Student: What are the two sequences?

Tutor: The target is DNA polymerase V from Pantoea, possibly just one domain: MLRECEKEVAFRNAIRRDAKGRCTVMTVDFVQELAKLNWHFTLKEANRWVEIYICTFRDVSTKEGEERTFQVFSPSGSV

The starting binder is a nanobody: QVQLQESGGGLVQAGGSLRLSCAGSGRTSSIFQVAWFRQAPGKEREFVSSIDFRRNEIVYRDSVKGRFTIARDNAANAVYLQMNSLKPEDTAVYYCAAFDLRYLREYWGQGTQVTVSS

The predicted pose of the binder on its target:
């Protein structure tokens, strides 16, 4: 598996469904999953990676800071 | 493309039971998580329950814990919601949603009506 695919694997392993049923990734969890694959990202680097490469999630954080929460967004019209 | 079809809705008296089914078709091999939502007239859609196939985690909305059970049938490529001790406030259109891990997106069914009379 290519090394860039490992970052995608870490992102997928960090996906959770919260108590409101939202599919989310918390940056703290993503950094932990990256570290399991020997990728040692800061929170800032992890947030930037998500913003650049993951087009189906949006930042929905309620607090300021680098510990972000990203949520999958639904296409309009069919839901 | 993934298509979801809910079934098993209907009219039932309070205290009764229904079993909803969410059947998937198309490219379902990357679906790792299924959730049930419901929407009553004039209200916002709300989460009911979810099952995560990777973590073997099940979540319930507090108001349905102990009454509803979500389960996967791998052979049928389906997820079920067993609804017991139904109450009039459970009346809603019930939707299933599946999260596709490959495309990182969510697919929704068209819904099935559940009506609980007092």
């Amino acid at each position: 598996m290519l090394r860039e695919c490992e970052k995608e694997v870490a992102f997928r392993n960090a996906i959770r469904r919260d108590a409101k049923g939202r599919c989310t990734v918390m940056t703290v969890d993503f950094v932990q999953e990256l570290a399991k694959l020997n990728w040692h990202f800061t929170l800032k680097e992890a947030n930037r990676w998500v913003e650049i490469y993951i087009c189906t999630f949006r930042d929905v954080s309620t607090k300021e800071g680098e510990e972000r929460t990203f949520q999958v967004f639904s296409p309009s019209g069919s839901v | 493309q993934v298509q979801l079809q809910e079934s098993g809705g209907g009219l039932v008296q309070a205290g009764g039971s229904l079993r909803l089914s969410c059947a998937g078709s198309g490219r379902t091999s990357s679906i790792f998580q299924v959730a049930w939502f419901r929407q009553a007239p004039g209200k916002e859609r709300e989460f009911v329950s979810s099952i995560d196939f990777r973590r073997n985690e099940i979540v319930y909305r507090d108001s349905v814990k102990g009454r509803f059970t979500i389960a996967r049938d791998n052979a049928a490529n389906a997820v079920y919601l067993q609804m017991n001790s139904l109450k009039p406030e459970d009346t809603a259109v019930y939707y299933c949603a599946a999260f596709d891990l490959r495309y990182l997106r969510e697919y929704w069914g068209q819904g099935t009506q559940v009506t609980v009379s007092s």

Student: Where do they meet?

Tutor: The site centres on target residues Phe11 to Cys23, running from a helix into strands and loops, with Ile54, Thr56, Phe57 and Val72 nearby. The binder uses its three CDR loops and some framework. Numbering is sequential along each chain, with no antibody scheme. All structures and outcomes here are computed predictions, untested by experiment.

Student: The first step makes two replacements, I58L in CDR2 and F99L in CDR3. What happens?

Tutor: The variant is predicted to bind more tightly and becomes the running best. Position 58 makes no lasting contact either way. Phe99 lay against target Ile15, Cys23, Phe57 and Val72, whereas the smaller Leu only grazes the first two. The binder shifts, losing some packing, but its Glu57 gains a salt bridge to target Arg16 and its Val59 meets target Ala19. Neither replacement can be credited alone.

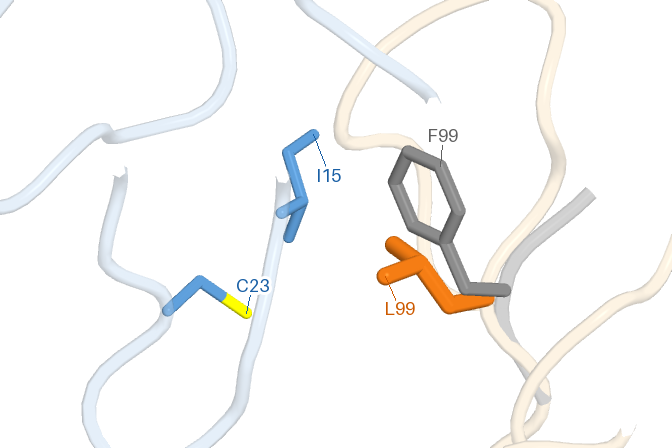
F99L near target Ile15 and Cys23, with the old binder laid onto the new pose, the old side chain gray, the new orange and target residues blue. Only one of the repeated predictions is pictured each time, with dashes for its possible hydrogen bonds; the text follows the consensus of the predictions, so the two can differ.

Student: What about V59Y in CDR2 with R102P in CDR3?

Tutor: The pair is far inferior by the score, with no reliable placement on the target. Val59 touched target Ala19, and the backbone of Arg102 hydrogen-bonded to target Arg12. Tyr may be too bulky, or Pro may distort the loop.

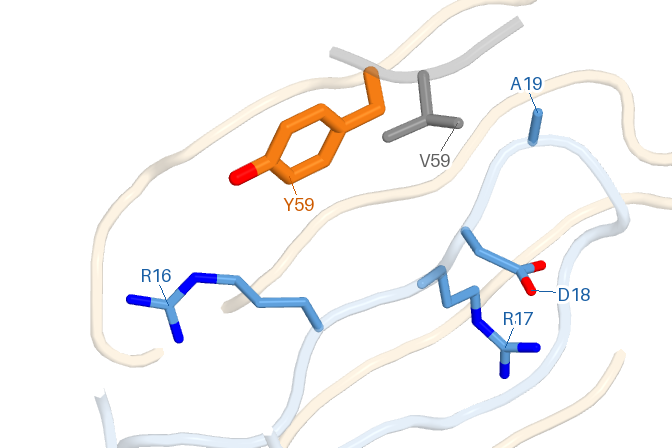
V59Y beside target Arg16 to Ala19.

Student: And S50W with V59A, both in CDR2?

Tutor: Together they are predicted to stabilize the complex, giving a new running best. Ser50 hardly reached target Arg17; Trp rests against it and hydrogen-bonds to the backbone of target Asp18. Ala59 gives up the Ala19 contact, and in the shifted pose binder Leu99 settles against target Ile15 and Cys23. A broad ring plausibly suits arginine's long, flat-ended side chain.

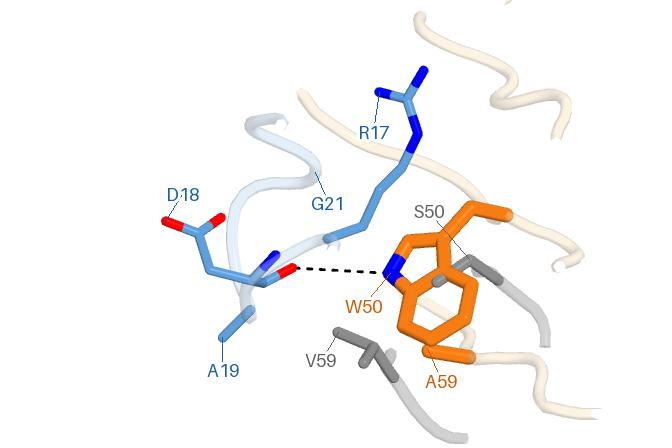
S50W and V59A with target Arg17, Asp18, Ala19 and Gly21.

Student: How does D52E in CDR2 fare?

Tutor: It is predicted to bind more weakly. Neither acid contacts the target steadily, but binder Arg54 loses its hydrogen bond to the backbone of target Arg12. The longer side chain may disturb the loop indirectly.

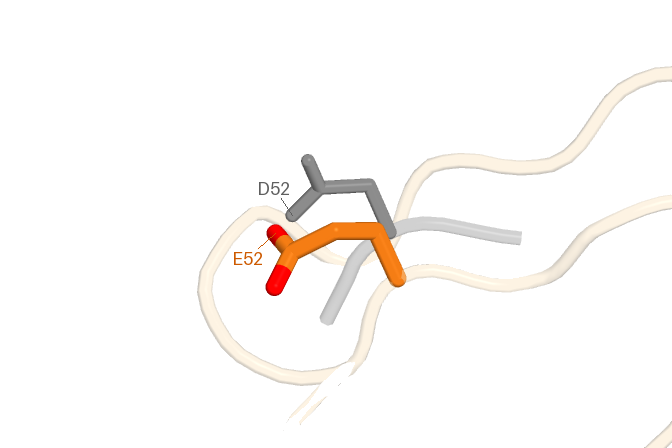
D52E, with no target residue close enough to draw.

Student: Suppose Q33W in CDR1 comes with W50S.

Tutor: That is inferior by the score. Gln33 hydrogen-bonded to target Arg17; Trp instead spreads over target Ile15, Arg16, Arg17 and Cys23, while Ser50 surrenders the ring's contacts. The broader packing at 33 apparently cannot repay these losses.

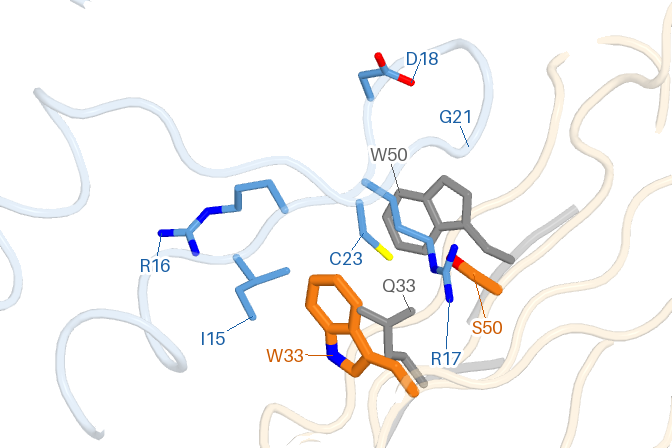
Q33W and W50S with target Ile15 to Asp18, Gly21 and Cys23.

Student: What do L101E and Y103T do in CDR3?

Tutor: They are predicted to destabilize the complex. Glu101 lies against target Arg12 without forming a salt bridge, and the backbone hydrogen bond Leu101 made there disappears. Position 103 only brushes target Thr56 either way. An opposite charge nearby does not guarantee pairing.

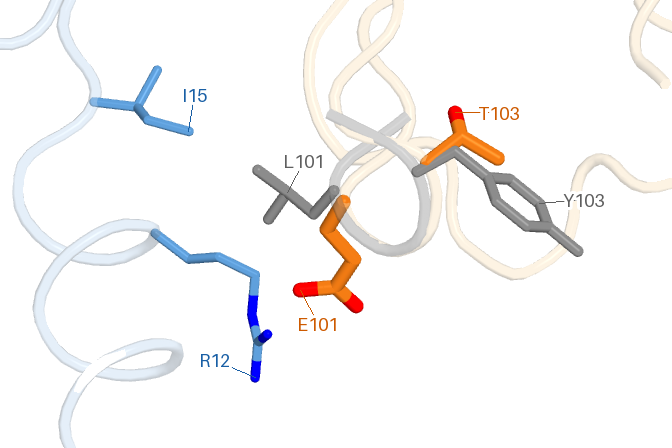
L101E and Y103T with target Arg12 and Ile15.

Student: Next is R54T in CDR2 with E106M in CDR3.

Tutor: Predicted binding is much weaker, and no dependable pose emerges. Binder Arg54 hydrogen-bonded to target Arg12 and Asn13, while Glu106 formed a salt bridge with target Arg17 and touched Val72. Uncharged Met cannot keep that bridge, though Thr may also contribute.

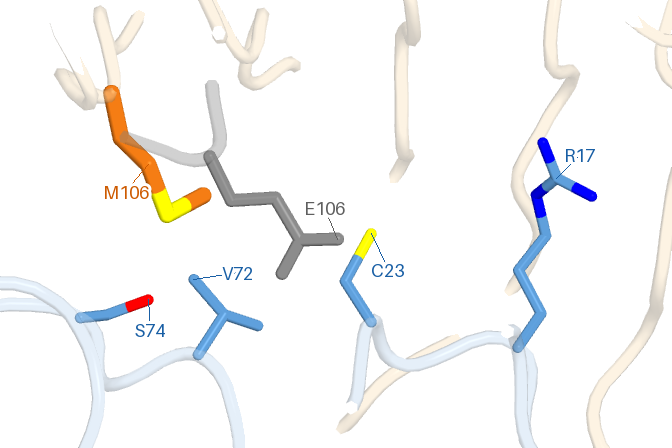
E106M near target Arg17, Cys23, Val72 and Ser74.

Student: What if A59V restores the original valine?

Tutor: The result is far inferior by the score. Neither residue holds a target contact here, yet the pose moves: binder Leu99 leaves target Ile15, and Leu104 leaves target Phe11 and Ile54. Val was tolerated alongside Ser50, so perhaps Trp50 needs the room Ala leaves.

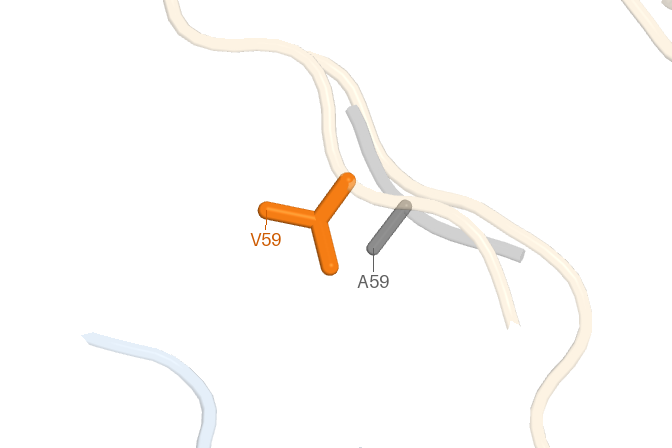
A59V, with no target residue near enough to show.

Student: And W50G with R55M in CDR2?

Tutor: These are predicted to destabilize the complex greatly, leaving its arrangement uncertain. Gly removes the ring that covered target Arg17. Met removes a positive charge close to target Arg16, against which Arg55 also rested, but any relief from repulsion seems insufficient.

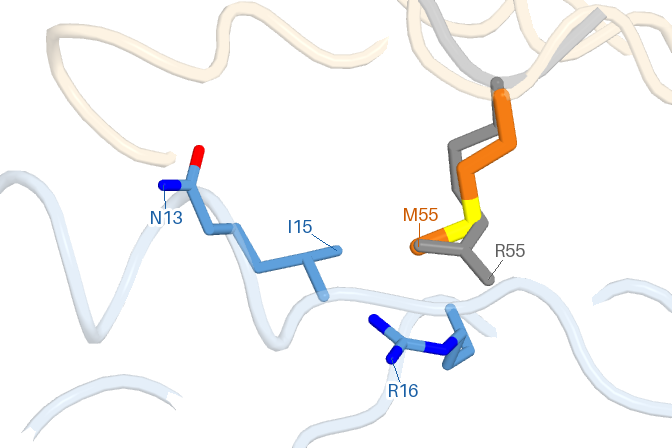
R55M near target Asn13, Ile15 and Arg16, with the variant laid onto the earlier pose.

Student: How about L101N and L104H in CDR3?

Tutor: The variant is predicted to bind much more weakly and has no trustworthy pose. Leu101 made a backbone hydrogen bond to target Arg12. Leu104 nestled against target Phe11 and Ile54, its backbone bonded to Thr56. More polar residues probably suit this partly oily surface poorly.

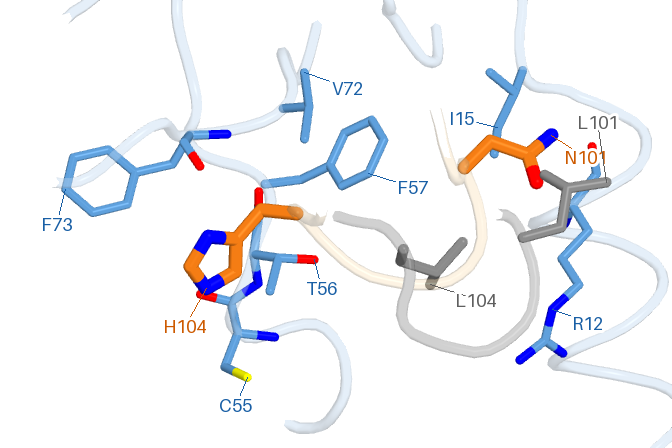
L104H and L101N near target Arg12, Ile15, Thr56, Phe57 and Val72, with the variant laid onto the earlier pose.

Student: What does Q33E do in CDR1?

Tutor: It is superior by the score and becomes the running best. Gln's hydrogen bond to target Arg17 becomes a salt bridge, so binder Glu33 and Glu106 now share that arginine. Binder Arg55 also regains hydrogen bonds to the backbone of target Asn13 and Ile15. Glu adds a complementary charge with almost no change in shape, which likely explains the gain.

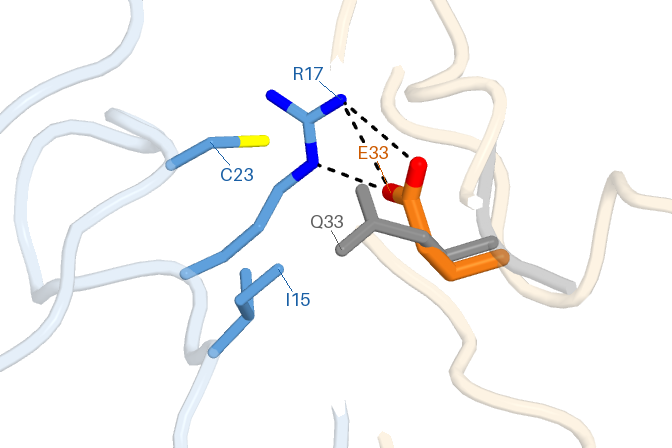
Q33E with target Ile15, Arg17 and Cys23.

Student: And E106S in CDR3?

Tutor: Much weaker binding is predicted, with no credible pose. Ser is too short and neutral to reproduce Glu106's salt bridge to target Arg17, and offers Val72 less surface. This single replacement suggests Glu33 cannot cover for Glu106.

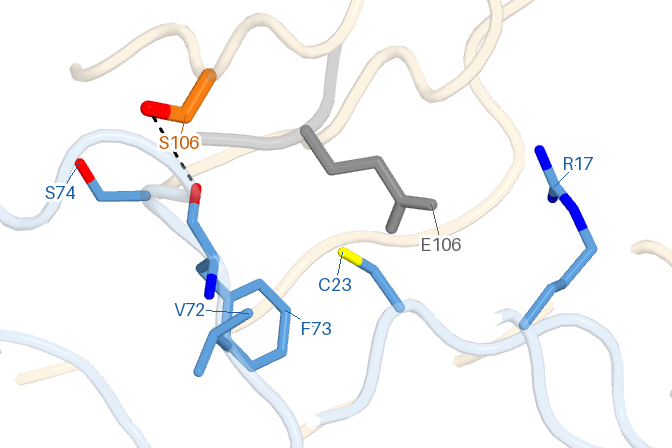
E106S near target Arg17, Cys23 and Val72 to Ser74.

Student: What follows from E33Q with R55W?

Tutor: The pair is predicted to destabilize the complex sharply. Gln33 reduces a salt bridge with target Arg17 to a hydrogen bond again. Trp55 leans on target Asn13 but loses Arg55's bonds to the target backbone, which may be worth more than avoiding the like charge of target Arg16.

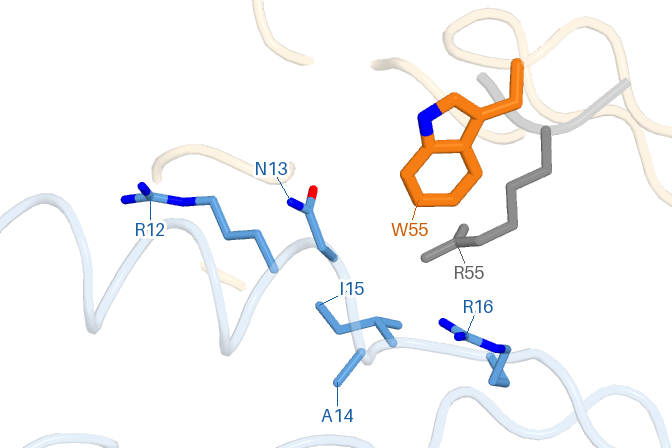
R55W beside target Arg12 to Arg16.

Student: Consider L104D with E106R in CDR3.

Tutor: By the score it is far inferior, and the binder finds no convincing position. Asp puts a charge where Leu met target Phe11 and Ile54, and Arg puts a positive charge where Glu paired with target Arg17. Either mismatch could be responsible.

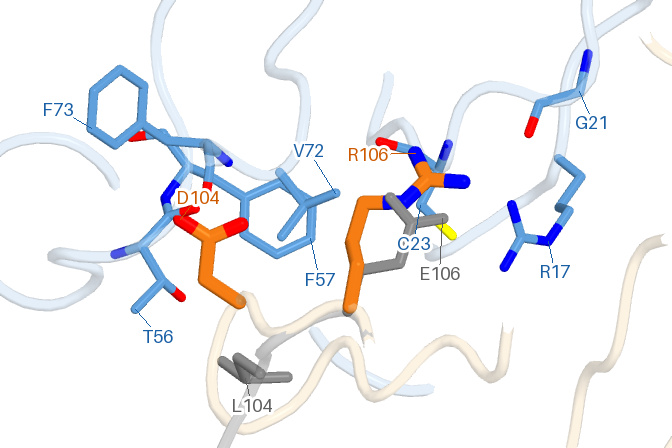
L104D and E106R near target Arg17, Thr56, Phe57 and Val72, with the variant laid onto the earlier pose.

Student: What about R54K in CDR2 with R105Q in CDR3?

Tutor: Predicted binding is essentially unchanged, so the running best stays. Lys54 merely skims target Asn13, without Arg54's hydrogen bonds, and position 105 lightly touches target Thr56 and Val72 either way. Those bonds appear dispensable, at least with the positive charge retained.

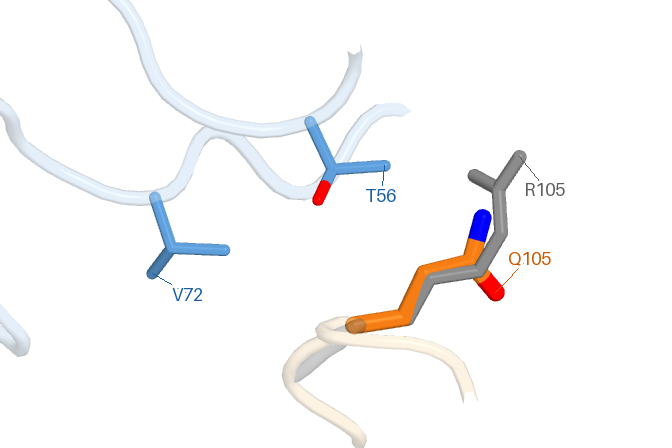
R105Q near target Thr56 and Val72.

Student: How does L104I fare in CDR3?

Tutor: It is predicted to bind far more weakly. Ile keeps the contact with target Phe11 and the backbone bond to Thr56, but trades target Ile54 for Phe57. Branching nearer the backbone may spoil the fit, though this small contact change hardly explains so large a drop.

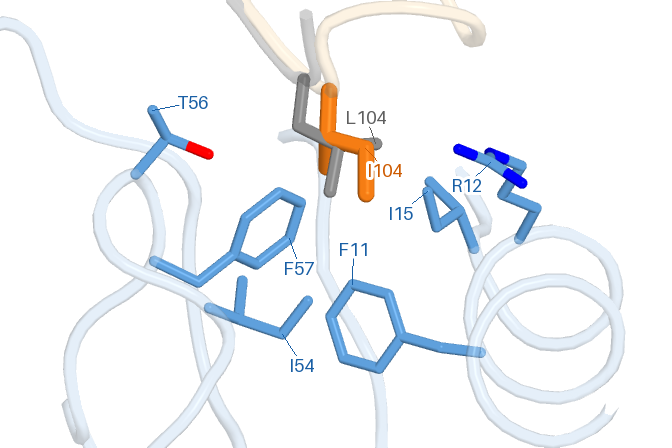
L104I among target Phe11, Arg12, Ile15, Ile54, Thr56 and Phe57.

Student: And A35E in CDR1 with W50S?

Tutor: That combination is much inferior by the score and yields no reliable pose. Ala35 and Trp50 both lay against target Arg17. Another acid might pair with it, but Glu may crowd Ala's small space, while Ser removes the ring.

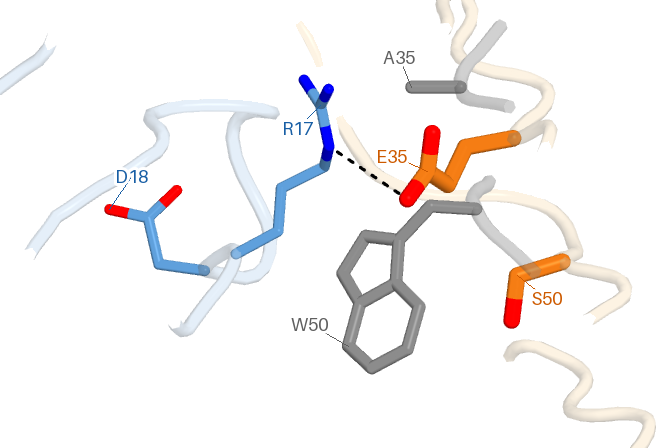
A35E and W50S with target Arg17 and Asp18.

Student: What of R54F in CDR2 with L99A in CDR3?

Tutor: They are predicted to destabilize the complex severely, with no well-defined pose. Phe54 lacks both Arg's charge and its hydrogen-bonding groups. Ala99 probably leaves a gap where Leu met target Ile15, Cys23 and Val72. Their effects cannot be separated.

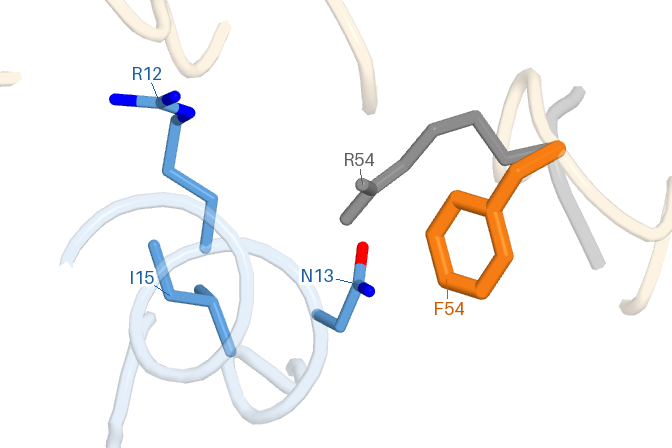
R54F near target Arg12, Asn13 and Ile15, with the variant laid onto the earlier pose.

Student: Which design comes out best overall?

Tutor: The one carrying Q33E, S50W, I58L, V59A and F99L. It is predicted to bind far more tightly than the start, with a confidently modelled interface: QVQLQESGGGLVQAGGSLRLSCAGSGRTSSIFEVAWFRQAPGKEREFVSWIDFRRNELAYRDSVKGRFTIARDNAANAVYLQMNSLKPEDTAVYYCAALDLRYLREYWGQGTQVTVSS

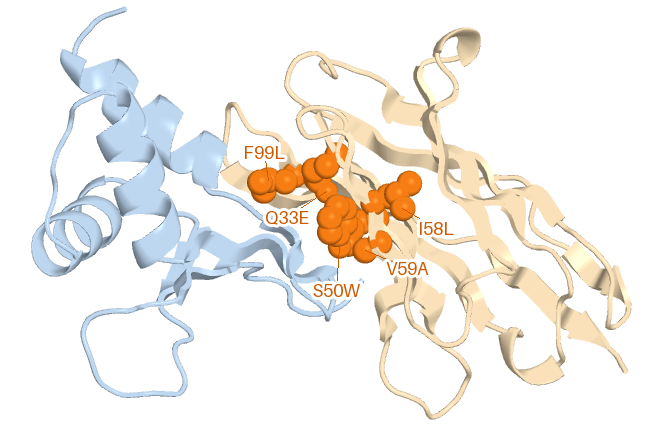
The final complex, with the target pale blue, the binder pale orange and side chains differing from the start as orange spheres.

Student: So what does this target want from a binder?

Tutor: The predictions favor surrounding target Arg17 with two acids, binder Glu33 and Glu106, plus the ring of Trp50 and a small Ala35. They favor Leu99 against target Ile15, Cys23 and Val72, and Leu104 against target Phe11 and Ile54. Binder Arg55 bonds to the target backbone, Leu101 rests on target Arg12, and framework Phe37 and Phe47 cover the target's Lys20–Gly21 loop. Binder position 54 appears to accept Arg or Lys.

The clearest things to avoid in the binder are losing the acid at 106, replacing Leu104 even with Ile, enlarging Ala59 while Trp50 is present, and lengthening Asp52. Those last two show that residues with no steady target contact can still matter.